Q: The target is a glutathione peroxidase from Agaricomycetes: MSAKDLVEKAIGGHQIAIFSKSYCPYCKRAKQLLKDNYPDATSVIYELDEMGEGSDIQAYLLQKTGQRTVPNVFIGQEHIGGCDDTVKAHSTKAIAPLLK

The starting nanobody, numbered sequentially, is: QVQLVESGGGLVQAGGSLRLSCAASGITSSFNLLGWYRQAPGKERELVAGIFVADGETYYADSVKGRFTISRDNAKNTVYLQMNSLKPEDTAVYYCAAIKKKLGTKHYWGQGTQVTVSS

The predicted pose of the binder on its target:
């Protein structure tokens, strides 16, 4: 399965898709925020540092979104961005409409 | 408003060089990436090189590292792609692109410029 296929399947098959690194504090913060506030949303988390395909996935995400960094968050198939973007989307009540 | 207009494409022999230019107006600090994508016949569009708007750092696809150089002249609102040591595999339509961070991310594309590398 190519990095593209893996990324697009994750985004298309779940309300929340998070591309993460297990040791990253911003990733932990974003994951915790979404778990605490949207616990019923279907989600998938890919820890890129624990995957052989991790660098290929990150390159594809850059091509897709312009974002090189983790966390890289998608909600309702829309690119949200990183940790700060996720916090802002939550605080402005932009996330709940995407989960319908 | 964003406008992206490419120029500099053409036919070149393998081992040769070309310099692509993109007149890129309307690019603000809300943009993530300004760069070049390419699409070969029968293949999907791929990111070749980019400049991250926030800090000016660059990205290159592995297939072009050491051969291509992206640069930006902010005074002229122009992005350049210097392509050296060209190979037939570099044959593609090259697109100037800008990616704006907005909820849902938005891509802006130029019309493309053809680069053909003959053996």
């Amino acid at each position: 399965m190519s990095a593209k296929d893996l990324v697009e399947k994750a985004i298309g098959g779940h309300q929340i898709a998070i591309f993460s690194k297990s040791y990253c504090p911003y990733c932990k913060r974003a994951k915790q925020l979404l778990k605490d506030n949207y616990p019923d949303a279907t989600s998938v988390i890919y820890e890129l540092d624990e995957m052989g395909e991790g660098s290929d996935i990150q390159a594809y995400l850059l091509q897709k979104t312009g974002q090189r960094t983790v966390p890289n968050v998608f909600i309702g198939q829309e690119h949200i961005g990183g940790c700060d973007d996720t916090v802002k989307a939550h605080s402005t009540k932009a996330i709940a409409p995407l989960l319908k | 408003q964003v406008q992206l207009v490419e120029s500099g494409g053409g036919l070149v022999q393998a081992g040769g060089s070309l310099r692509l230019s993109c007149a890129a107006s309307g690019i603000t600090s809300s943009f993530n990436l300004l760069g070049w994508y390419r699409q070969a016949p029968g293949k999907e569009r791929e990111l070749v090189a980019g400049i991250f708007v926030a800090d000016g750092e660059t990205y290159y696809a592995d297939s072009v590292k050491g051969r291509f150089t992206i640069s930006r002249d902010n005074a002229k609102n122009t992005v350049y792609l210097q392509m050296n040591s060209l190979k037939p595999e570099d044959t593609a339509v090259y697109y100037c692109a800008a990616i704006k961070k907005k909820l849902g991310t938005k891509h802006y594309w130029g019309q493309g410029t053809q680069v053909t590398v003959s053996s």

A: Every structure and effect described here is predicted, and none is measured.

Q: What does Leu33→Phe + Thr105→Tyr do to the nanobody?

A: Predicted binding is greatly reduced. In the starting design, Leu33 in CDR1 rests on target Gly66, while Thr105 in CDR3 packs against target Thr65 and His79 and hydrogen-bonds to the histidine. The variant has no reliable pose, perhaps because an aromatic ring crowds one of these sites.

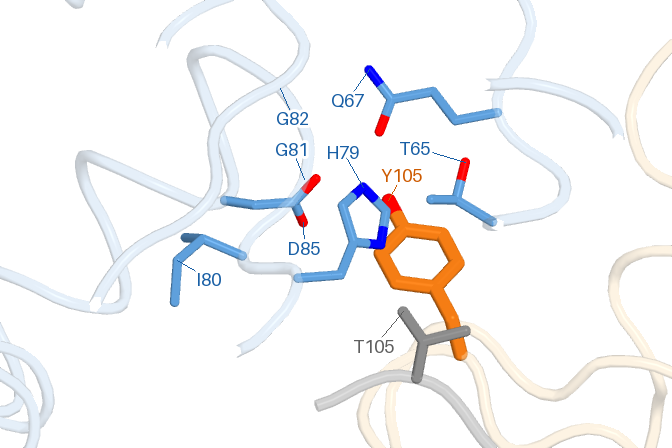
Thr105→Tyr near target Thr65 and His79, with the old side chain gray, the new one orange and target residues blue. The close-ups each come from a single predicted structure, whose polar contacts are dashed; only those that persist from model to model count as bonds in the text.

Q: And Phe52→Thr + Ile99→Met?

A: This is a large predicted loss, with no dependable pose. Phe52 in CDR2 lies against target Leu62 and Arg68, and Ile99 in CDR3 covers target Thr65 and Gly66. Threonine offers less nonpolar surface and methionine is more flexible, so either might loosen the fit.

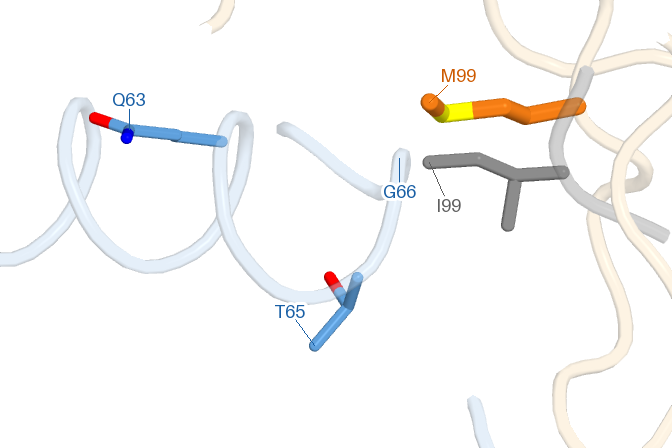
Ile99→Met beside target Gln63, Thr65 and Gly66.

Q: What about Leu103→Ile + Thr105→Val + His107→Gln, all in CDR3?

A: Predicted binding is improved, and this variant becomes the incumbent, the best so far. Leu103 only grazes the target, whereas Ile103 packs on its strand residue Ile80. Val105 gives up threonine's hydrogen bond but, being similar in shape, still sits on target Thr65 and His79. Gln107 preserves the hydrogen bond to the backbone of target Lys64. Nanobody Lys101 stops packing on target Asp85 but keeps their salt bridge. Better nonpolar packing may explain the gain, though no single mutation can be credited.

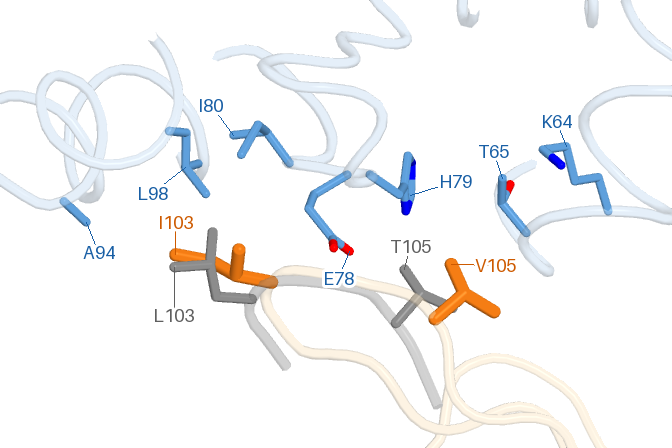
Leu103→Ile and Thr105→Val near target Thr65, His79 and Ile80.

Q: How does Asp55→Tyr + Tyr59→Arg + Val105→Ala compare?

A: The predicted effect is strongly negative, and the placement becomes uncertain. In the incumbent's CDR2, Asp55 forms a salt bridge with target Arg68 and Tyr59 packs on target Leu62. The variant removes that acid, adds a positive charge near the arginine and trims the side chain covering target Thr65 and His79. Any of these could contribute.

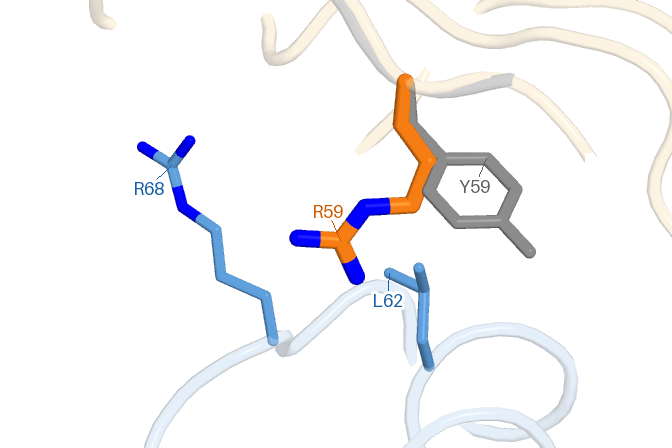
Tyr59→Arg beside target Leu62 and Arg68.

Q: What happens with Leu33→Gln + Tyr59→Glu + Gly104→Asn?

A: Predicted binding falls sharply, leaving no trustworthy pose. Polar groups replace the side chains packed on target Gly66 and Leu62. Gly104 in CDR3 makes a backbone-to-backbone hydrogen bond with target His79, and that close approach may leave little room for a side chain.

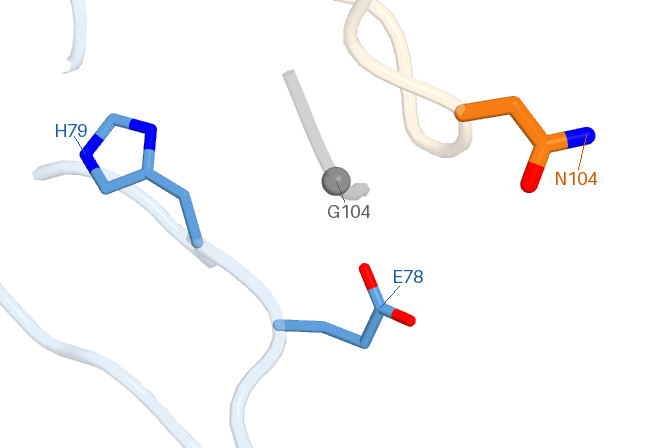
Gly104→Asn next to target Glu78 and His79.

Q: And Asn32→Ser + Ile103→Glu?

A: The pair is predicted to be very harmful, and its pose is unresolved. The incumbent's Asn32, in CDR1, touches target Gly66 and hydrogen-bonds to the backbone of target Thr65, which serine may be too short to reach. Glutamate would also put a charge against the target's nonpolar Ile80.

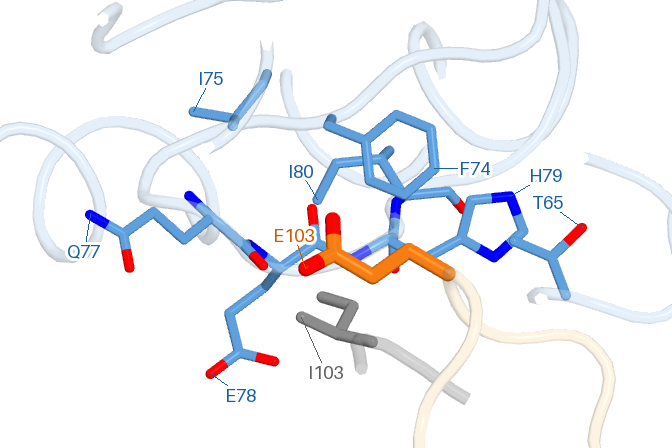
Ile103→Glu near target Glu78, His79 and Ile80.

Q: What comes of Ile99→Lys + Val105→Ile?

A: A large predicted loss, with no settled pose. Both original side chains pack on target Thr65. Lysine brings a charge to that contact and isoleucine adds bulk, either of which could disturb a snug fit.

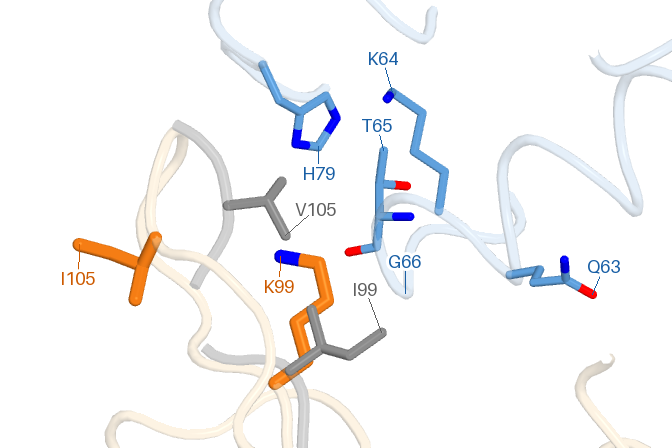
Ile99→Lys and Val105→Ile around target Thr65, Gly66 and His79.

Q: How about Ile99→Leu + Lys101→Leu?

A: Predicted binding is much reduced, and the variant cannot be placed reliably. Leucine at 101 cannot form the salt bridge to target Asp85. At 99 it stays nonpolar but branches differently, which may fit less well over target Thr65 and Gly66.

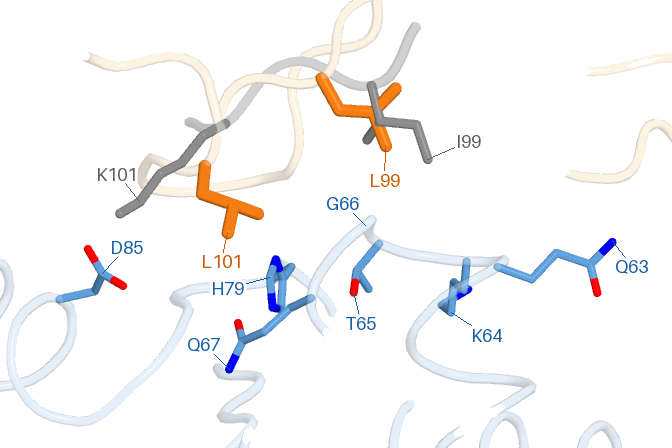
Ile99→Leu and Lys101→Leu near target Thr65, Gly66 and Asp85.

Q: What is the effect of Phe52→Leu + Asp55→Asn?

A: The predicted effect is heavily negative. The variant removes the ring lying on target Leu62 and Arg68 and neutralizes the acid paired with that arginine. Weakening both contacts together might be responsible, but there is no clear pose to show it.

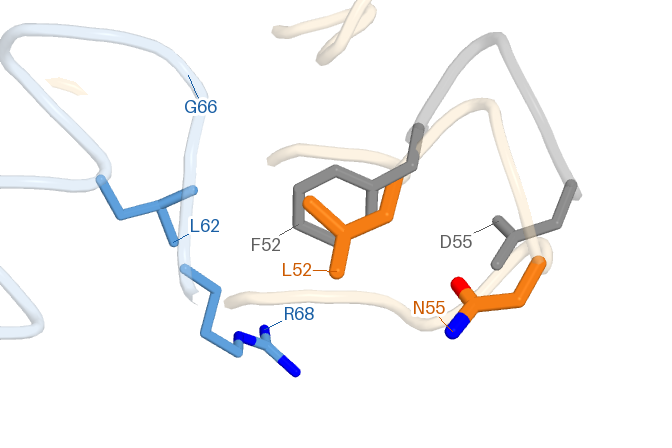
Phe52→Leu and Asp55→Asn beside target Leu62, Gly66 and Arg68.

Q: And Phe52→Ile + Lys102→Met?

A: This is a predicted gain, and it becomes the incumbent. Ile52 only brushes target Leu62, Gly66 and Arg68, while Met102 in CDR3, like the lysine before it, scarcely reaches target His79. The nanobody also loses Asp55's salt bridge to target Arg68 and a backbone hydrogen bond from framework Arg45 to target Gln63. The contacts don't explain the gain, but they suggest that neither the ring nor that salt bridge is essential.

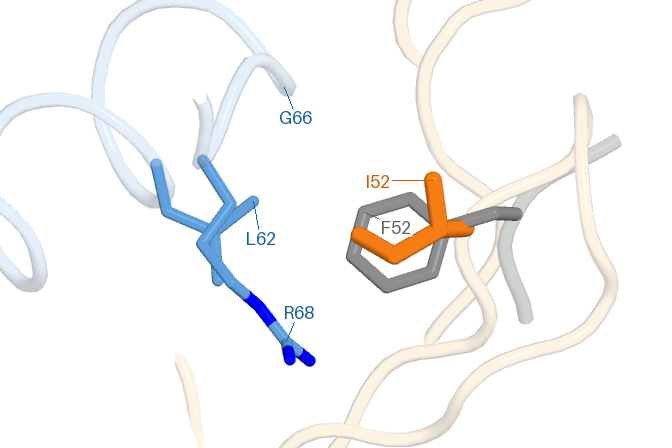
Phe52→Ile beside target Leu62, Gly66 and Arg68.

Q: How does Leu33→Val + Lys101→Val + Val105→Ile fare?

A: Predicted binding drops steeply, with no credible pose. The variant shortens the side chain on target Gly66, removes the charge facing target Asp85 and enlarges the residue on target Thr65 and His79. The latter two changes echo earlier losses, though neither appears alone.

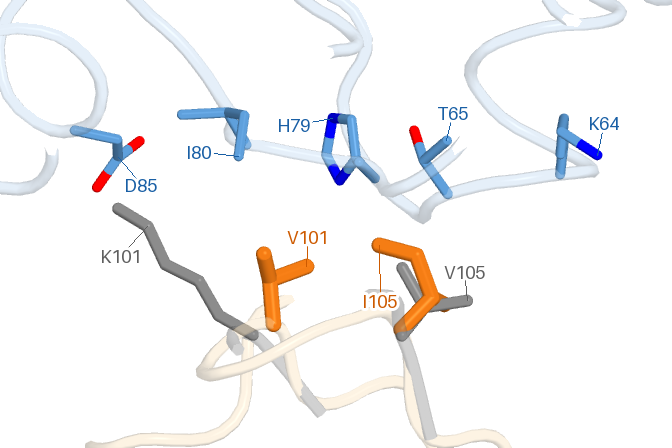
Val105→Ile and Lys101→Val near target Thr65, His79 and Asp85.

Q: What about Tyr59→Ile + Lys101→Leu?

A: It is predicted to be very harmful, and the pose is again uncertain. The incumbent's Tyr59 packs on the target's helical Ala59 and Leu62, which isoleucine may not span. Every variant lacking the lysine that pairs with target Asp85 has fared badly, hinting that this salt bridge matters.

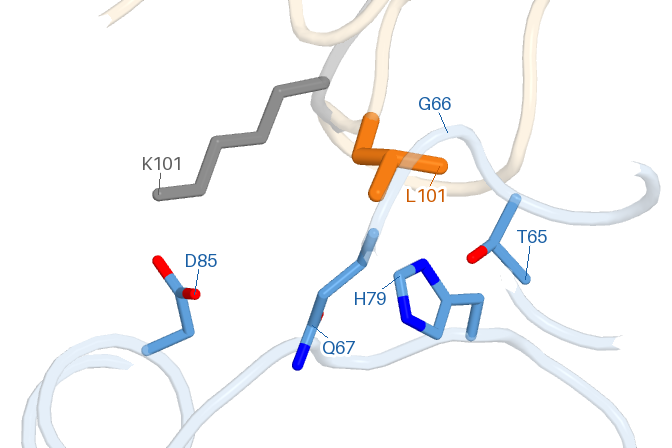
Lys101→Leu near target Gln67, His79 and Asp85.

Q: And Leu34→Ile + Ile52→Phe + Lys100→Glu?

A: Predicted binding is reduced, so the incumbent stays. Phe52 regains its packing on target Leu62 and Arg68, and nanobody Ile103 picks up target Leu98. Positions 34 in CDR1 and 100 in CDR3 have no consistent target contact before or after. The added contacts don't account for the loss, which might reflect altered loop shape or the charge reversal.

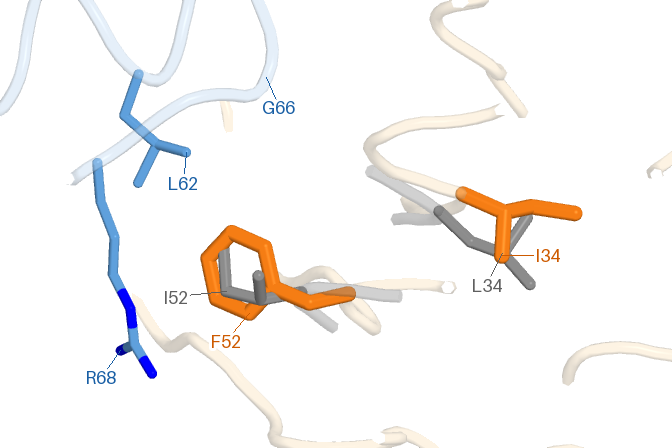
Ile52→Phe and Leu34→Ile, with target Leu62, Gly66 and Arg68.

Q: What does Asn32→Pro + Thr58→Ile + Gly104→Phe do?

A: The predicted loss is large, and no reliable pose emerges. All three original residues make hydrogen bonds involving backbone: Asn32 with target Thr65, Thr58 in CDR2 with target Arg68, and Gly104 with target His79. Proline cannot donate a hydrogen bond, and a ring at 104 could push CDR3 off the target's strand.

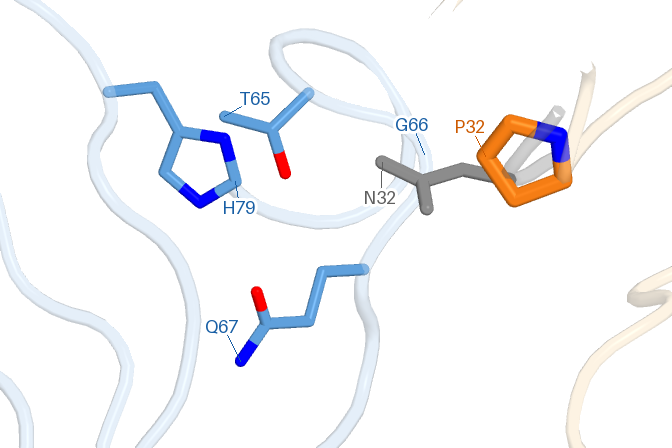
Asn32→Pro beside target Thr65, Gly66 and Gln67.

Q: How about Asn32→Asp + Met102→Ala + Ile103→Leu?

A: Predicted binding is far weaker, with the placement in doubt. Aspartate lacks asparagine's amide donor, which may cost the bond to the backbone of target Thr65. Alanine removes only a marginal touch on target His79. Leucine at 103 made little contact in the starting design, so the packing on target Ile80 may suffer too.

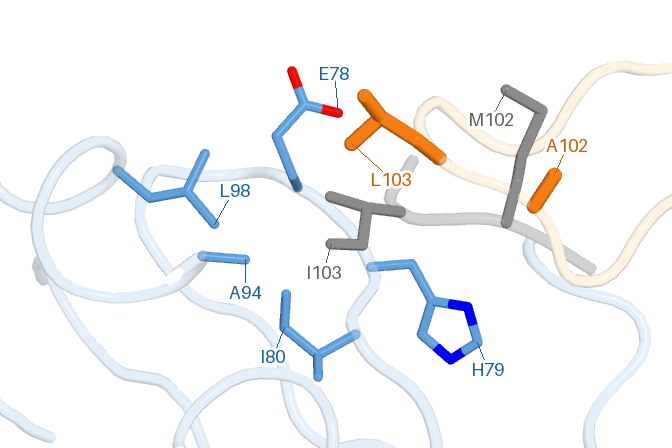
Ile103→Leu and Met102→Ala near target His79, Ile80 and Leu98.

Q: And Ile99→Tyr + Met102→Phe + Val105→Pro?

A: The predicted effect is strongly negative, with no convincing pose. Tyrosine may be too bulky over target Thr65 and Gly66, and proline could bend the CDR3 stretch lying along target His79. Phenylalanine's part, at a position that hardly touches the target, is unclear.

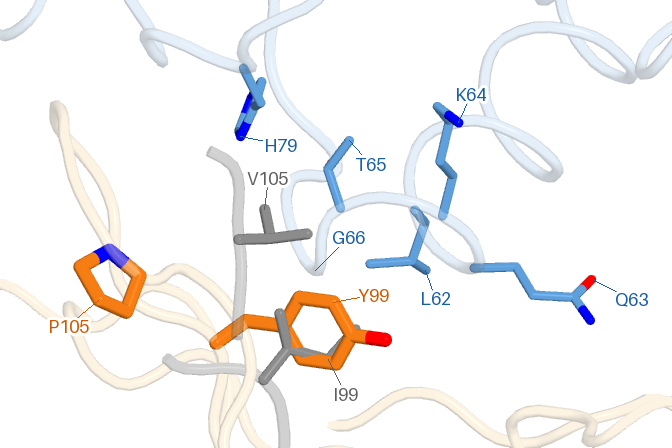
Ile99→Tyr and Val105→Pro around target Thr65, Gly66 and His79.

Q: Which design is best overall?

A: The one carrying Phe52→Ile + Lys102→Met + Leu103→Ile + Thr105→Val + His107→Gln. Its predicted binding is greatly improved over the start, and its interface is modelled with confidence: QVQLVESGGGLVQAGGSLRLSCAASGITSSFNLLGWYRQAPGKERELVAGIIVADGETYYADSVKGRFTISRDNAKNTVYLQMNSLKPEDTAVYYCAAIKKMIGVKQYWGQGTQVTVSS

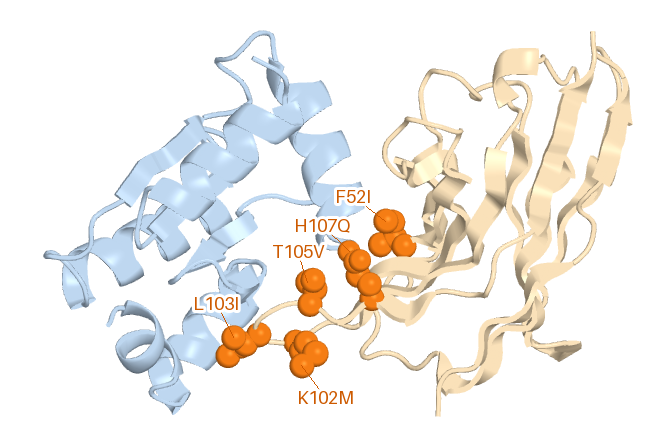
The final complex, with the target pale blue, the nanobody pale orange and side chains that differ from the start as orange spheres.

Q: What does this target want from a binder?

A: The predictions favor close nonpolar packing on the target's Thr65 and Gly66, supplied by Leu33, Ile99 and Val105. Along the target's strand, they favor compact, branched side chains, Ile103 on Ile80 and Val105 on His79, with Gly104 between them pairing backbone to backbone. Lys101 provides a positive partner for target Asp85, and the ring of Tyr59 covers target Ala59 and Leu62.

Polar contacts complete the modelled interface. Asn32, Gln107 and framework Tyr37 hydrogen-bond to the backbone of target Thr65, Lys64 and Gln63, respectively, and Thr58 makes a backbone hydrogen bond with target Arg68. Framework Leu47 packs on target Leu62 and Gln63, and framework Glu44 pairs with target Lys4.

The predictions disfavor variants that add bulk or charge at the packed positions, give 104 a side chain, replace Asn32 or Tyr59, or remove the charge at 101. Because the mutations always come in groups, these preferences are inferences, and none is established for a single residue.